# A minibinder against a Caudoviricetes BRCT domain

The target, a BRCT domain-containing protein from Caudoviricetes: MTFDVYCSRKPTHAECERIHQLMQRTMKKVGKPFFAHTLVITGAATSQAMAALSHIGCNVSTRPPKHRIKHAVVIGGPAPSDFMKNRRQVLICPED

The starting design, an 87-residue minibinder: GRYSRPRRARSASEVIRVFADDLSEKQARYLFSALELMPEDQGLQFPLPNGDRLVFKRYNGAYYFRKIPPNEPIDFDALVREGLANQ

Computed backbone of the complex, before any changes:
């Protein structure tokens, strides 16, 4: 399972926990451990997001896969409209 | 209490009016924009500063939505089912 994360600022601790909870709920339906799953992280704060999310224990990538990822997270300001298209589920953590 | 049953709206403006007391002006503009871009069958979560979450599903062009507490799991299908039943 892969999650697409657009990050325009460093995620807060609470936001990291929300991403973690989203992954746990989604993975429970799939029945696979965290290390079989990937966060694809893009946006202006990619490095900060990678550092903040490293403790989850899944794979982290900045290389978008060729297929549209169904589950998406937006941290901070609006993601481009193209990022929002064709998503099954989106978690929006807006600007402060 | 403060967690009403699932509701239905035909427009993003109607949704924003329902949650006017929960949102800053900036958050309301952001949510409005996200709802307008929301395709059919998409589920959306919008957390509030107090930890509650606004949750949405777009179904047959309408928005089905409610507020849920921080740790409550989301059932987007129930959101539509109950929103239809409450009409």

The site centres on the target's strand from Gln89 to Cys93, with neighbouring loops and the helix carrying Arg18. The binder's strand 2 pairs with that strand through backbone hydrogen bonds, while its helix 2 lies against the loops around the target's Gly76 and Pro94. Every structure and effect described here comes from computer prediction, not measurement.

## Helix 2 and strand 2

Suppose the binder takes glutamate in place of both Leu37, in helix 2, and Gln45, in strand 2. What happens to binding? It is predicted to increase greatly, and both changes are carried forward. Glu37 hydrogen-bonds to the target's Ser81, which leucine only grazed. Glu45 keeps the strand pairing and adds a salt bridge to the target's Arg25. Acid plausibly suits this arginine-rich surface, though either change could be responsible.

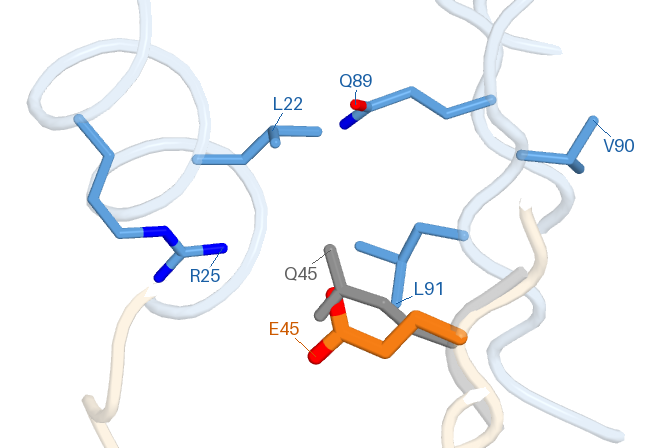
Glutamate in place of Gln45 near the target's Arg25 and Leu91, with the old side chain gray, the new one orange and target residues blue. Here and below, any dashes link polar atoms that lie close in one sampled model; only those that persist from model to model count as bonds in the text.

Is glutamine in place of Glu37, with methionine in place of Leu48 in strand 2, good or bad for binding? Neither, by prediction, so the best design so far stands. Gln37 loses the hydrogen bond to the target's Ser81, and methionine, like leucine, only brushes the target's Arg18. That bond appears dispensable.

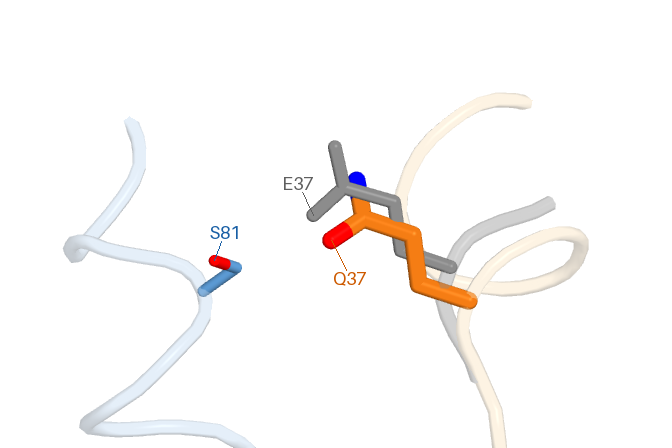
Glutamine in place of Glu37, beside the target's Ser81.

How does arginine in place of Glu37, with methionine in place of Leu44 in strand 2, rank against the best design so far? About level in predicted binding, and neither is kept. Arg37 hydrogen-bonds to the target's Ala79 backbone instead of Ser81. Met44 still meets the target's Ile92 but leaves Val90. Position 37 seems to tolerate either charge.

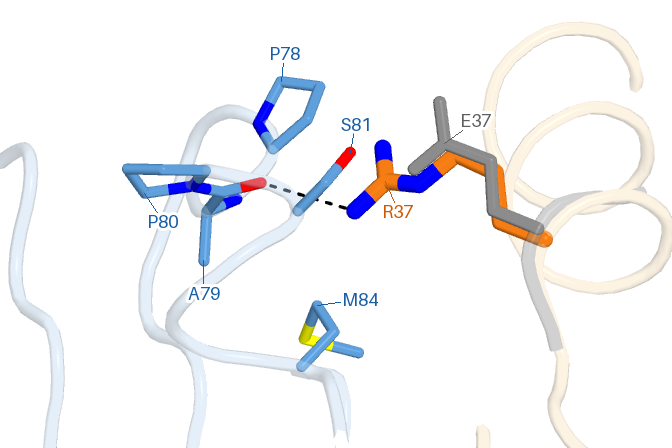
Arginine in place of Glu37, near the target's Ala79 and Ser81.

## Strand 2 and its flanking loops

Will serine in place of Gln27, in helix 2, and lysine in place of Pro49, in the loop after strand 2, let the binder engage more strongly? Yes, the prediction is stronger, and both are kept. Neither old residue had a steady contact. Now Ser27 skims the target's Pro94 and Lys49 rests against its Asp96. A positive charge near the target's acidic end may help.

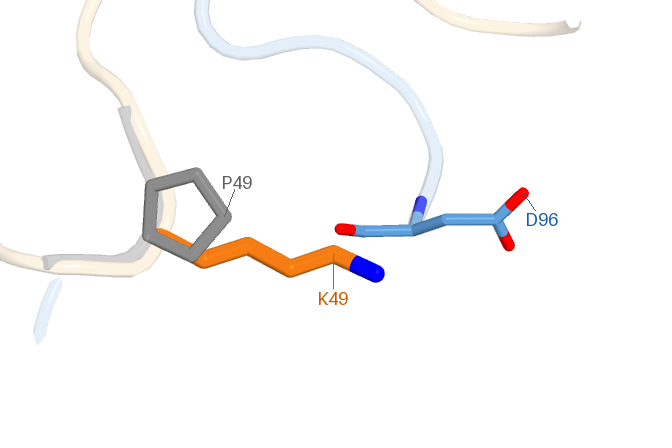
Lysine in place of Pro49, beside the target's Asp96.

What happens with glutamate in place of both Asp41 and Pro47, in strand 2? Predicted binding stays about the same, and neither is kept. Position 41 still hardly reaches the target's Arg88. Glu47 gains a salt bridge to the target's Arg18 and a backbone bond to Ile92, but gives up proline's contact with Leu91. Around the target's Glu95, the binder's Ser24 and Ser27 gain hydrogen bonds while its Lys26 loses contact. Gains and losses may cancel.

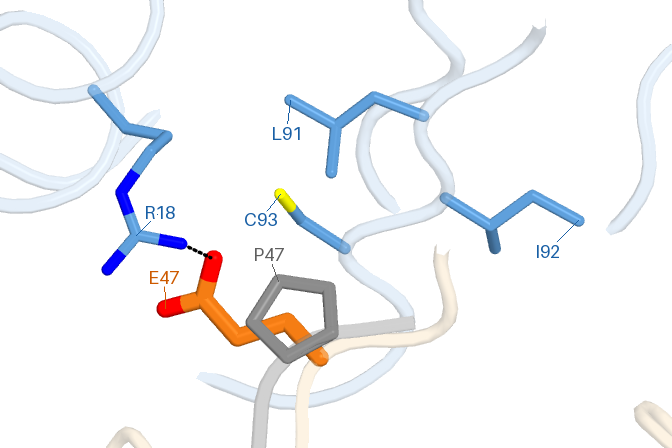
Glutamate in place of Pro47, near the target's Arg18 and Ile92.

Is aspartate in place of Glu37, with phenylalanine in place of Pro39 in the loop before strand 2, good or bad? Bad for predicted binding, so both are dropped. The shorter Asp37 makes no steady contact. Phe39 leans on the target's Lys85, where proline only grazed Met84, and the binder's Gln42 stops packing against the target's Arg87. Since losing the Ser81 bond was tolerated earlier, the bulky ring may be disturbing this loop.

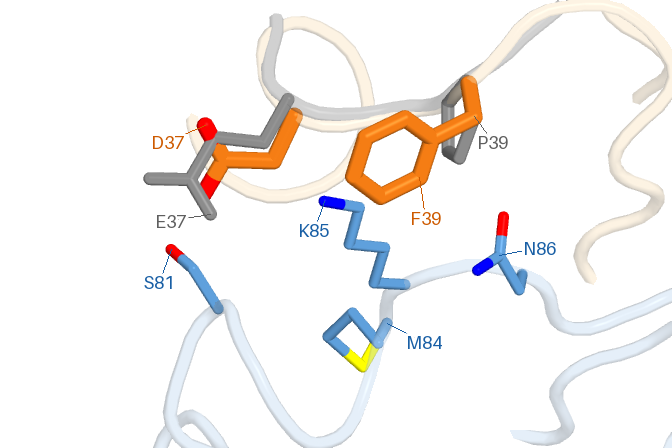
Phenylalanine in place of Pro39 and aspartate in place of Glu37, near the target's Ser81 and Lys85.

Where does leucine in place of Glu45, with tyrosine in place of its strand neighbour Phe46, rank? Far below the best design so far in predicted binding, and both are dropped. Leu45 keeps the pairing and the contact with the target's Leu91, and Tyr46 still covers its Ile92 and Pro94. The binder's Gln42 loses a hydrogen bond to the target's Arg87 backbone, but the contacts hardly explain so large a fall. Removing an acid, or adding a hydroxyl at a nonpolar patch, could contribute.

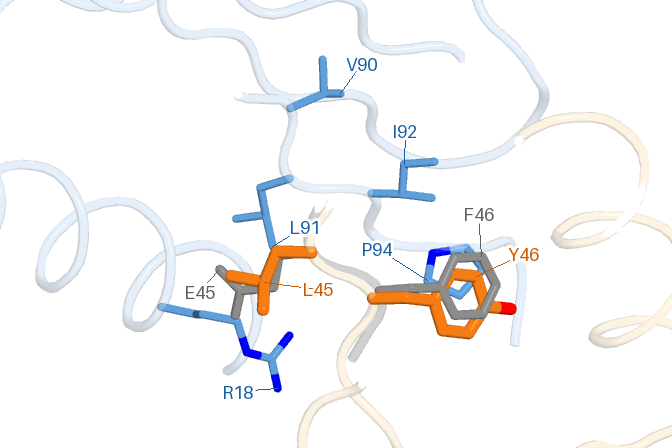
Leucine in place of Glu45 and tyrosine in place of Phe46, by the target's Leu91, Ile92 and Pro94.

Will arginine in place of Leu44, with tyrosine in place of Arg53 in strand 3, strengthen engagement? No, it is predicted to be far weaker, with no reliable bound arrangement, so neither stays. Arg53 sat near the target's like-charged Arg18 and Arg25, making its removal look attractive. But Leu44 lay against the target's Val90 and Ile92, and burying a charge there is the likelier problem.

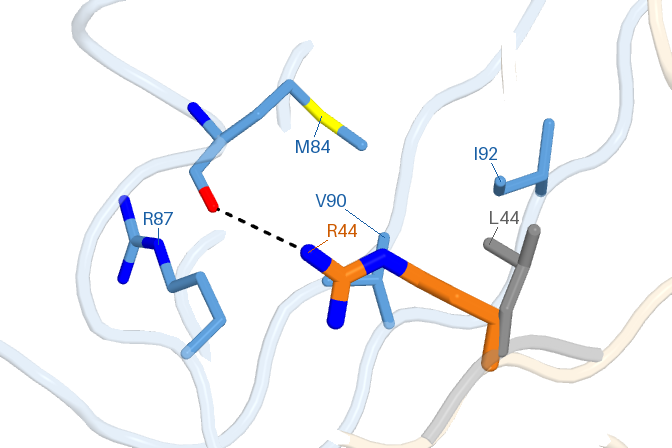
Arginine in place of Leu44, with the target's Val90 and Ile92.

## The helix 2 face and the strand beside it

Suppose histidine goes in place of Tyr30, in helix 2, and lysine in place of Gln42, in strand 2. What happens? Predicted binding decreases sharply, the complex cannot be placed with confidence, and both are dropped. Tyr30 hydrogen-bonded to the target's Gly76 and Gly77 backbone and covered Pro78, Ile92 and Pro94. Gln42 bonded to the target's backbone at Met84 and Arg87. Histidine may not reach as tyrosine does, and lysine brings positive charge to an already basic loop.

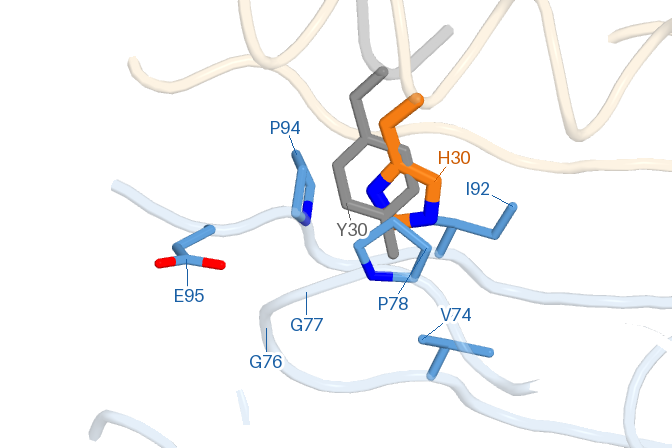
Histidine in place of Tyr30, near the target's Gly76, Gly77 and Pro94.

Is methionine in place of Phe46, with glutamate in place of Lys49, good or bad? Bad, the prediction says, and neither is kept. Met46 still touches the target's Ile92 and Pro94, though a flexible chain may fit less snugly than a ring. Glu49 leaves the target's Asp96, perhaps repelled, and only brushes Arg18. The binder's Lys26, Tyr30 and Gln42 also lose contacts.

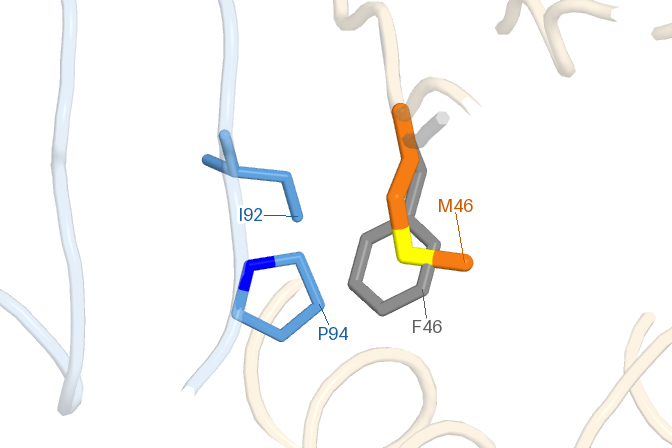
Methionine in place of Phe46, against the target's Ile92 and Pro94.

How does serine in place of Tyr30, with threonine in place of Lys49, rank? Far below the best design so far in computed binding, so both are discarded. Ser30 loses tyrosine's hydrogen bonds and scarcely reaches the target's Ile92 and Pro94. Thr49 has no steady partner, and the binder's Leu44 slips off the target's Val90. Serine is probably too short to span the gap.

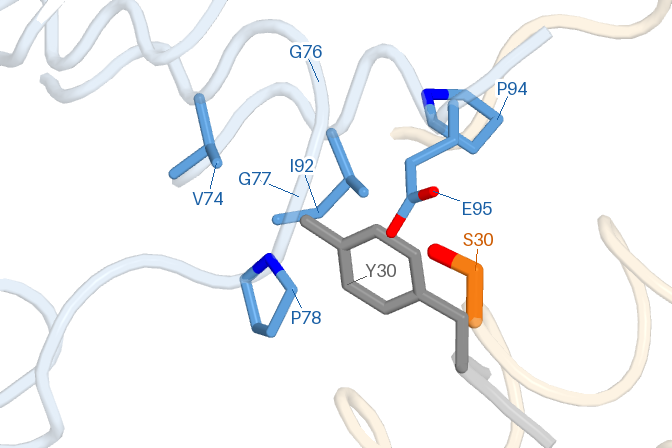
Serine in place of Tyr30, near the target's Gly76, Ile92 and Pro94.

Will glutamine in place of Glu45, with proline in place of Lys49, let the binder engage more strongly? No, less strongly by prediction, so these returns to the starting residues are dropped. Gln45 makes the same contacts as glutamate does in this design, while Pro49 loses touch with the target's Asp96. Either lost charge could matter.

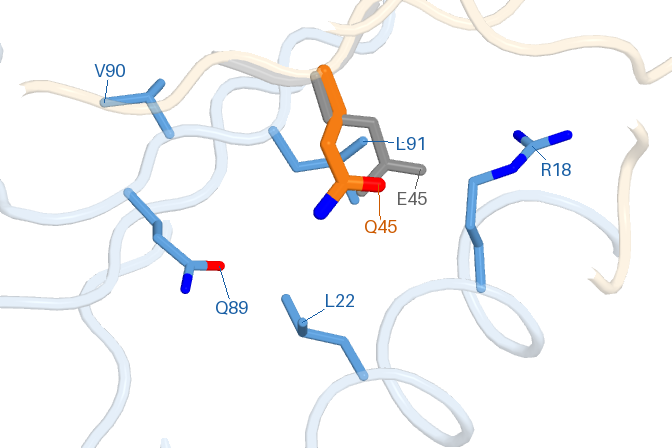
Glutamine in place of Glu45, near the target's Arg18 and Leu91.

What happens with glutamine in place of Tyr30 and glutamate in place of Pro39? Binding is predicted to increase, and both join the best design so far. Gln30 covers less surface than tyrosine but still meets the target's Ile92 and Pro94, and hydrogen-bonds to its backbone at Gly76 and Glu95. Glu39 lies against the target's Lys85 and bonds to the Asn86 backbone. Meanwhile the binder's Glu37 shifts from the target's Ser81 to Met84. Long polar side chains seem to suit both loops, though the credit cannot be divided.

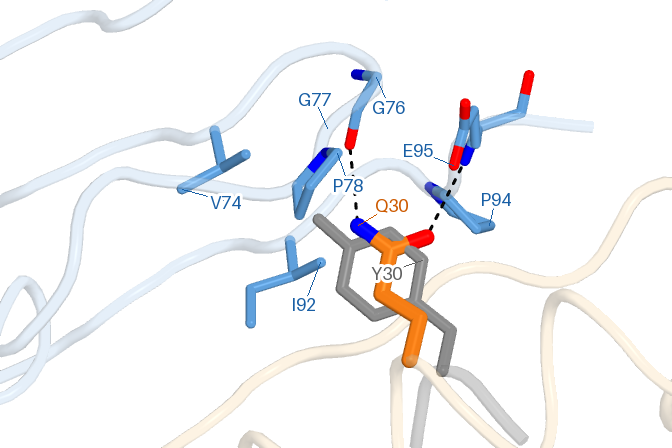
Glutamine in place of Tyr30, near the target's Gly76, Pro94 and Glu95.

Is lysine in place of Gln30, with glutamine in place of Glu39, good or bad? Very bad for predicted binding, and neither stays. Lys30 keeps only the contact with the target's Pro94, and the binder's Ser24 and Lys26 lose hold of the target's Asp96. Gln39 preserves glutamate's contacts. That points toward position 30, although the lost negative charge may also count.

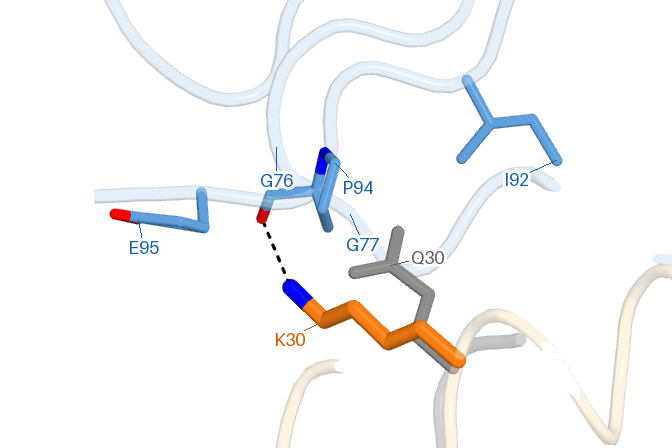
Lysine in place of Gln30, near the target's Gly76, Pro94 and Glu95.

Where does tyrosine in place of Lys26, with glycine in place of Ser27, both in helix 2, rank? About level with the best design so far in predicted binding, and neither is adopted. Tyr26 lies against the target's Glu95 and Asp96 as lysine did, while Gly27 gives up the hydrogen bond serine now makes to Asp96. This edge seems forgiving.

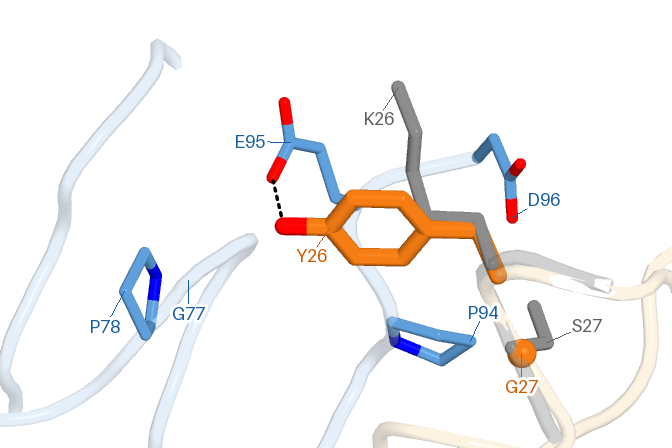
Tyrosine in place of Lys26 and glycine in place of Ser27, near the target's Glu95 and Asp96.

## The paired strands and helix 3

Will tryptophan in place of Glu45, with leucine in place of Phe46, strengthen engagement? No, modelled binding is weaker, and both are dropped. Trp45 keeps the pairing and adds contact with the target's Arg18. Leu46 still meets the target's Ile92 and Pro94, but the binder's Gln30 comes away from Pro94. The added bulk apparently cannot offset losing the acid, the phenyl ring, or both.

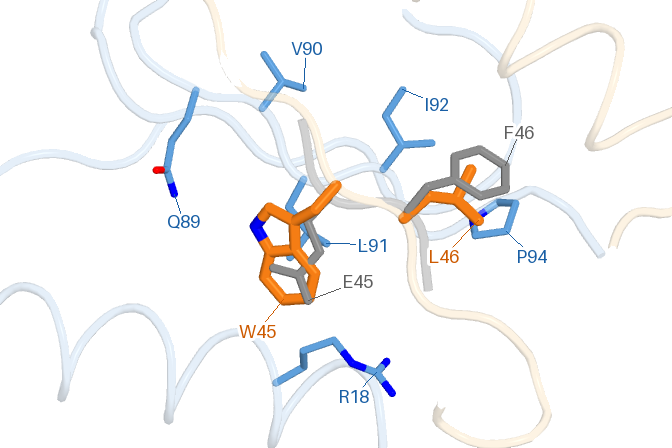
Tryptophan in place of Glu45 and leucine in place of Phe46, near the target's Arg18, Ile92 and Pro94.

Suppose proline goes in place of Glu45, and tyrosine in place of Phe76 in helix 3. What happens? Predicted binding falls steeply, with no dependable pose, and neither is kept. Glu45 paired with the target's Val90 and Ile92 backbone, and Phe76 rested on the target's Gln89. Proline lacks a backbone NH, so it probably breaks the pairing, though the tyrosine is not tested alone.

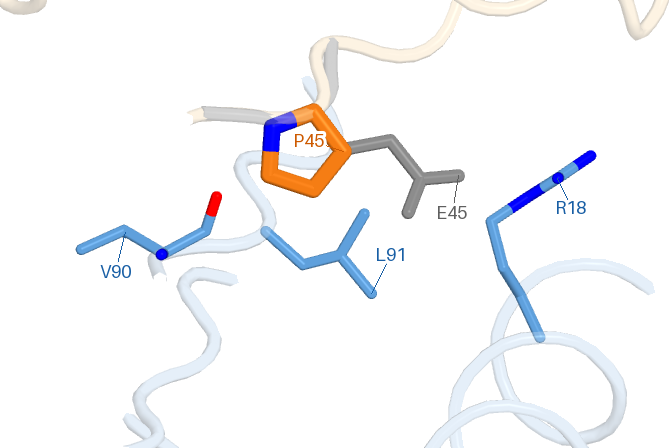
Proline in place of Glu45, laid onto the earlier design's pose, with the target's Arg18, Val90 and Leu91.

## The whole interface

The best design overall carries Ser27, Gln30, Glu37, Glu39, Glu45 and Lys49. Its interface is confidently modelled, and its predicted binding is far better than the start's.

Its sequence: GRYSRPRRARSASEVIRVFADDLSEKSARQLFSALEEMEEDQGLEFPLKNGDRLVFKRYNGAYYFRKIPPNEPIDFDALVREGLANQ

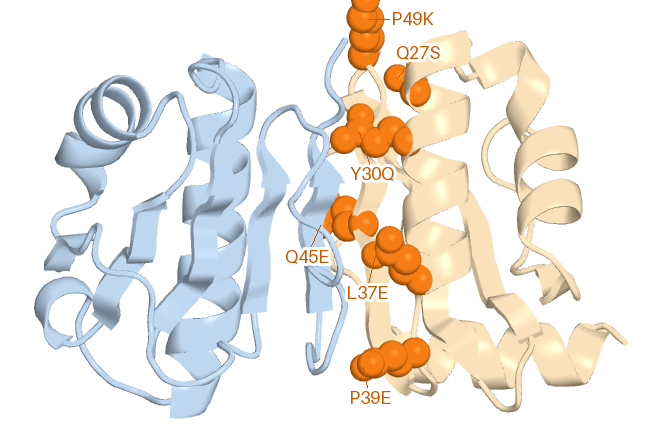
The final complex, with the target pale blue, the binder pale orange and side chains that differ from the start as orange spheres.

The predictions favor a binder whose positions 43 and 45 pair backbone to backbone with the target's Arg88, Val90 and Ile92. Along that strand they favor nonpolar Leu44 and Phe46 over the target's Val90, Ile92 and Pro94, and glutamate at 45, near the target's arginines. Binder position 30 does best with glutamine or tyrosine reaching the target's Gly76 backbone. Gln42 and Glu39 supply hydrogen bonds to the target's Met84 to Arg87 loop. Lysine at 49 is favored too, although it has no steady contact in the final model. Binder positions 26, 27 and 37 look more permissive.

Because every round pairs two changes, the warnings are inferences. The predictions argue against proline at 45, a charge at 44, lysine at 42, serine, histidine or lysine at 30, a bulky ring at 39, and giving up Glu45 or Phe46.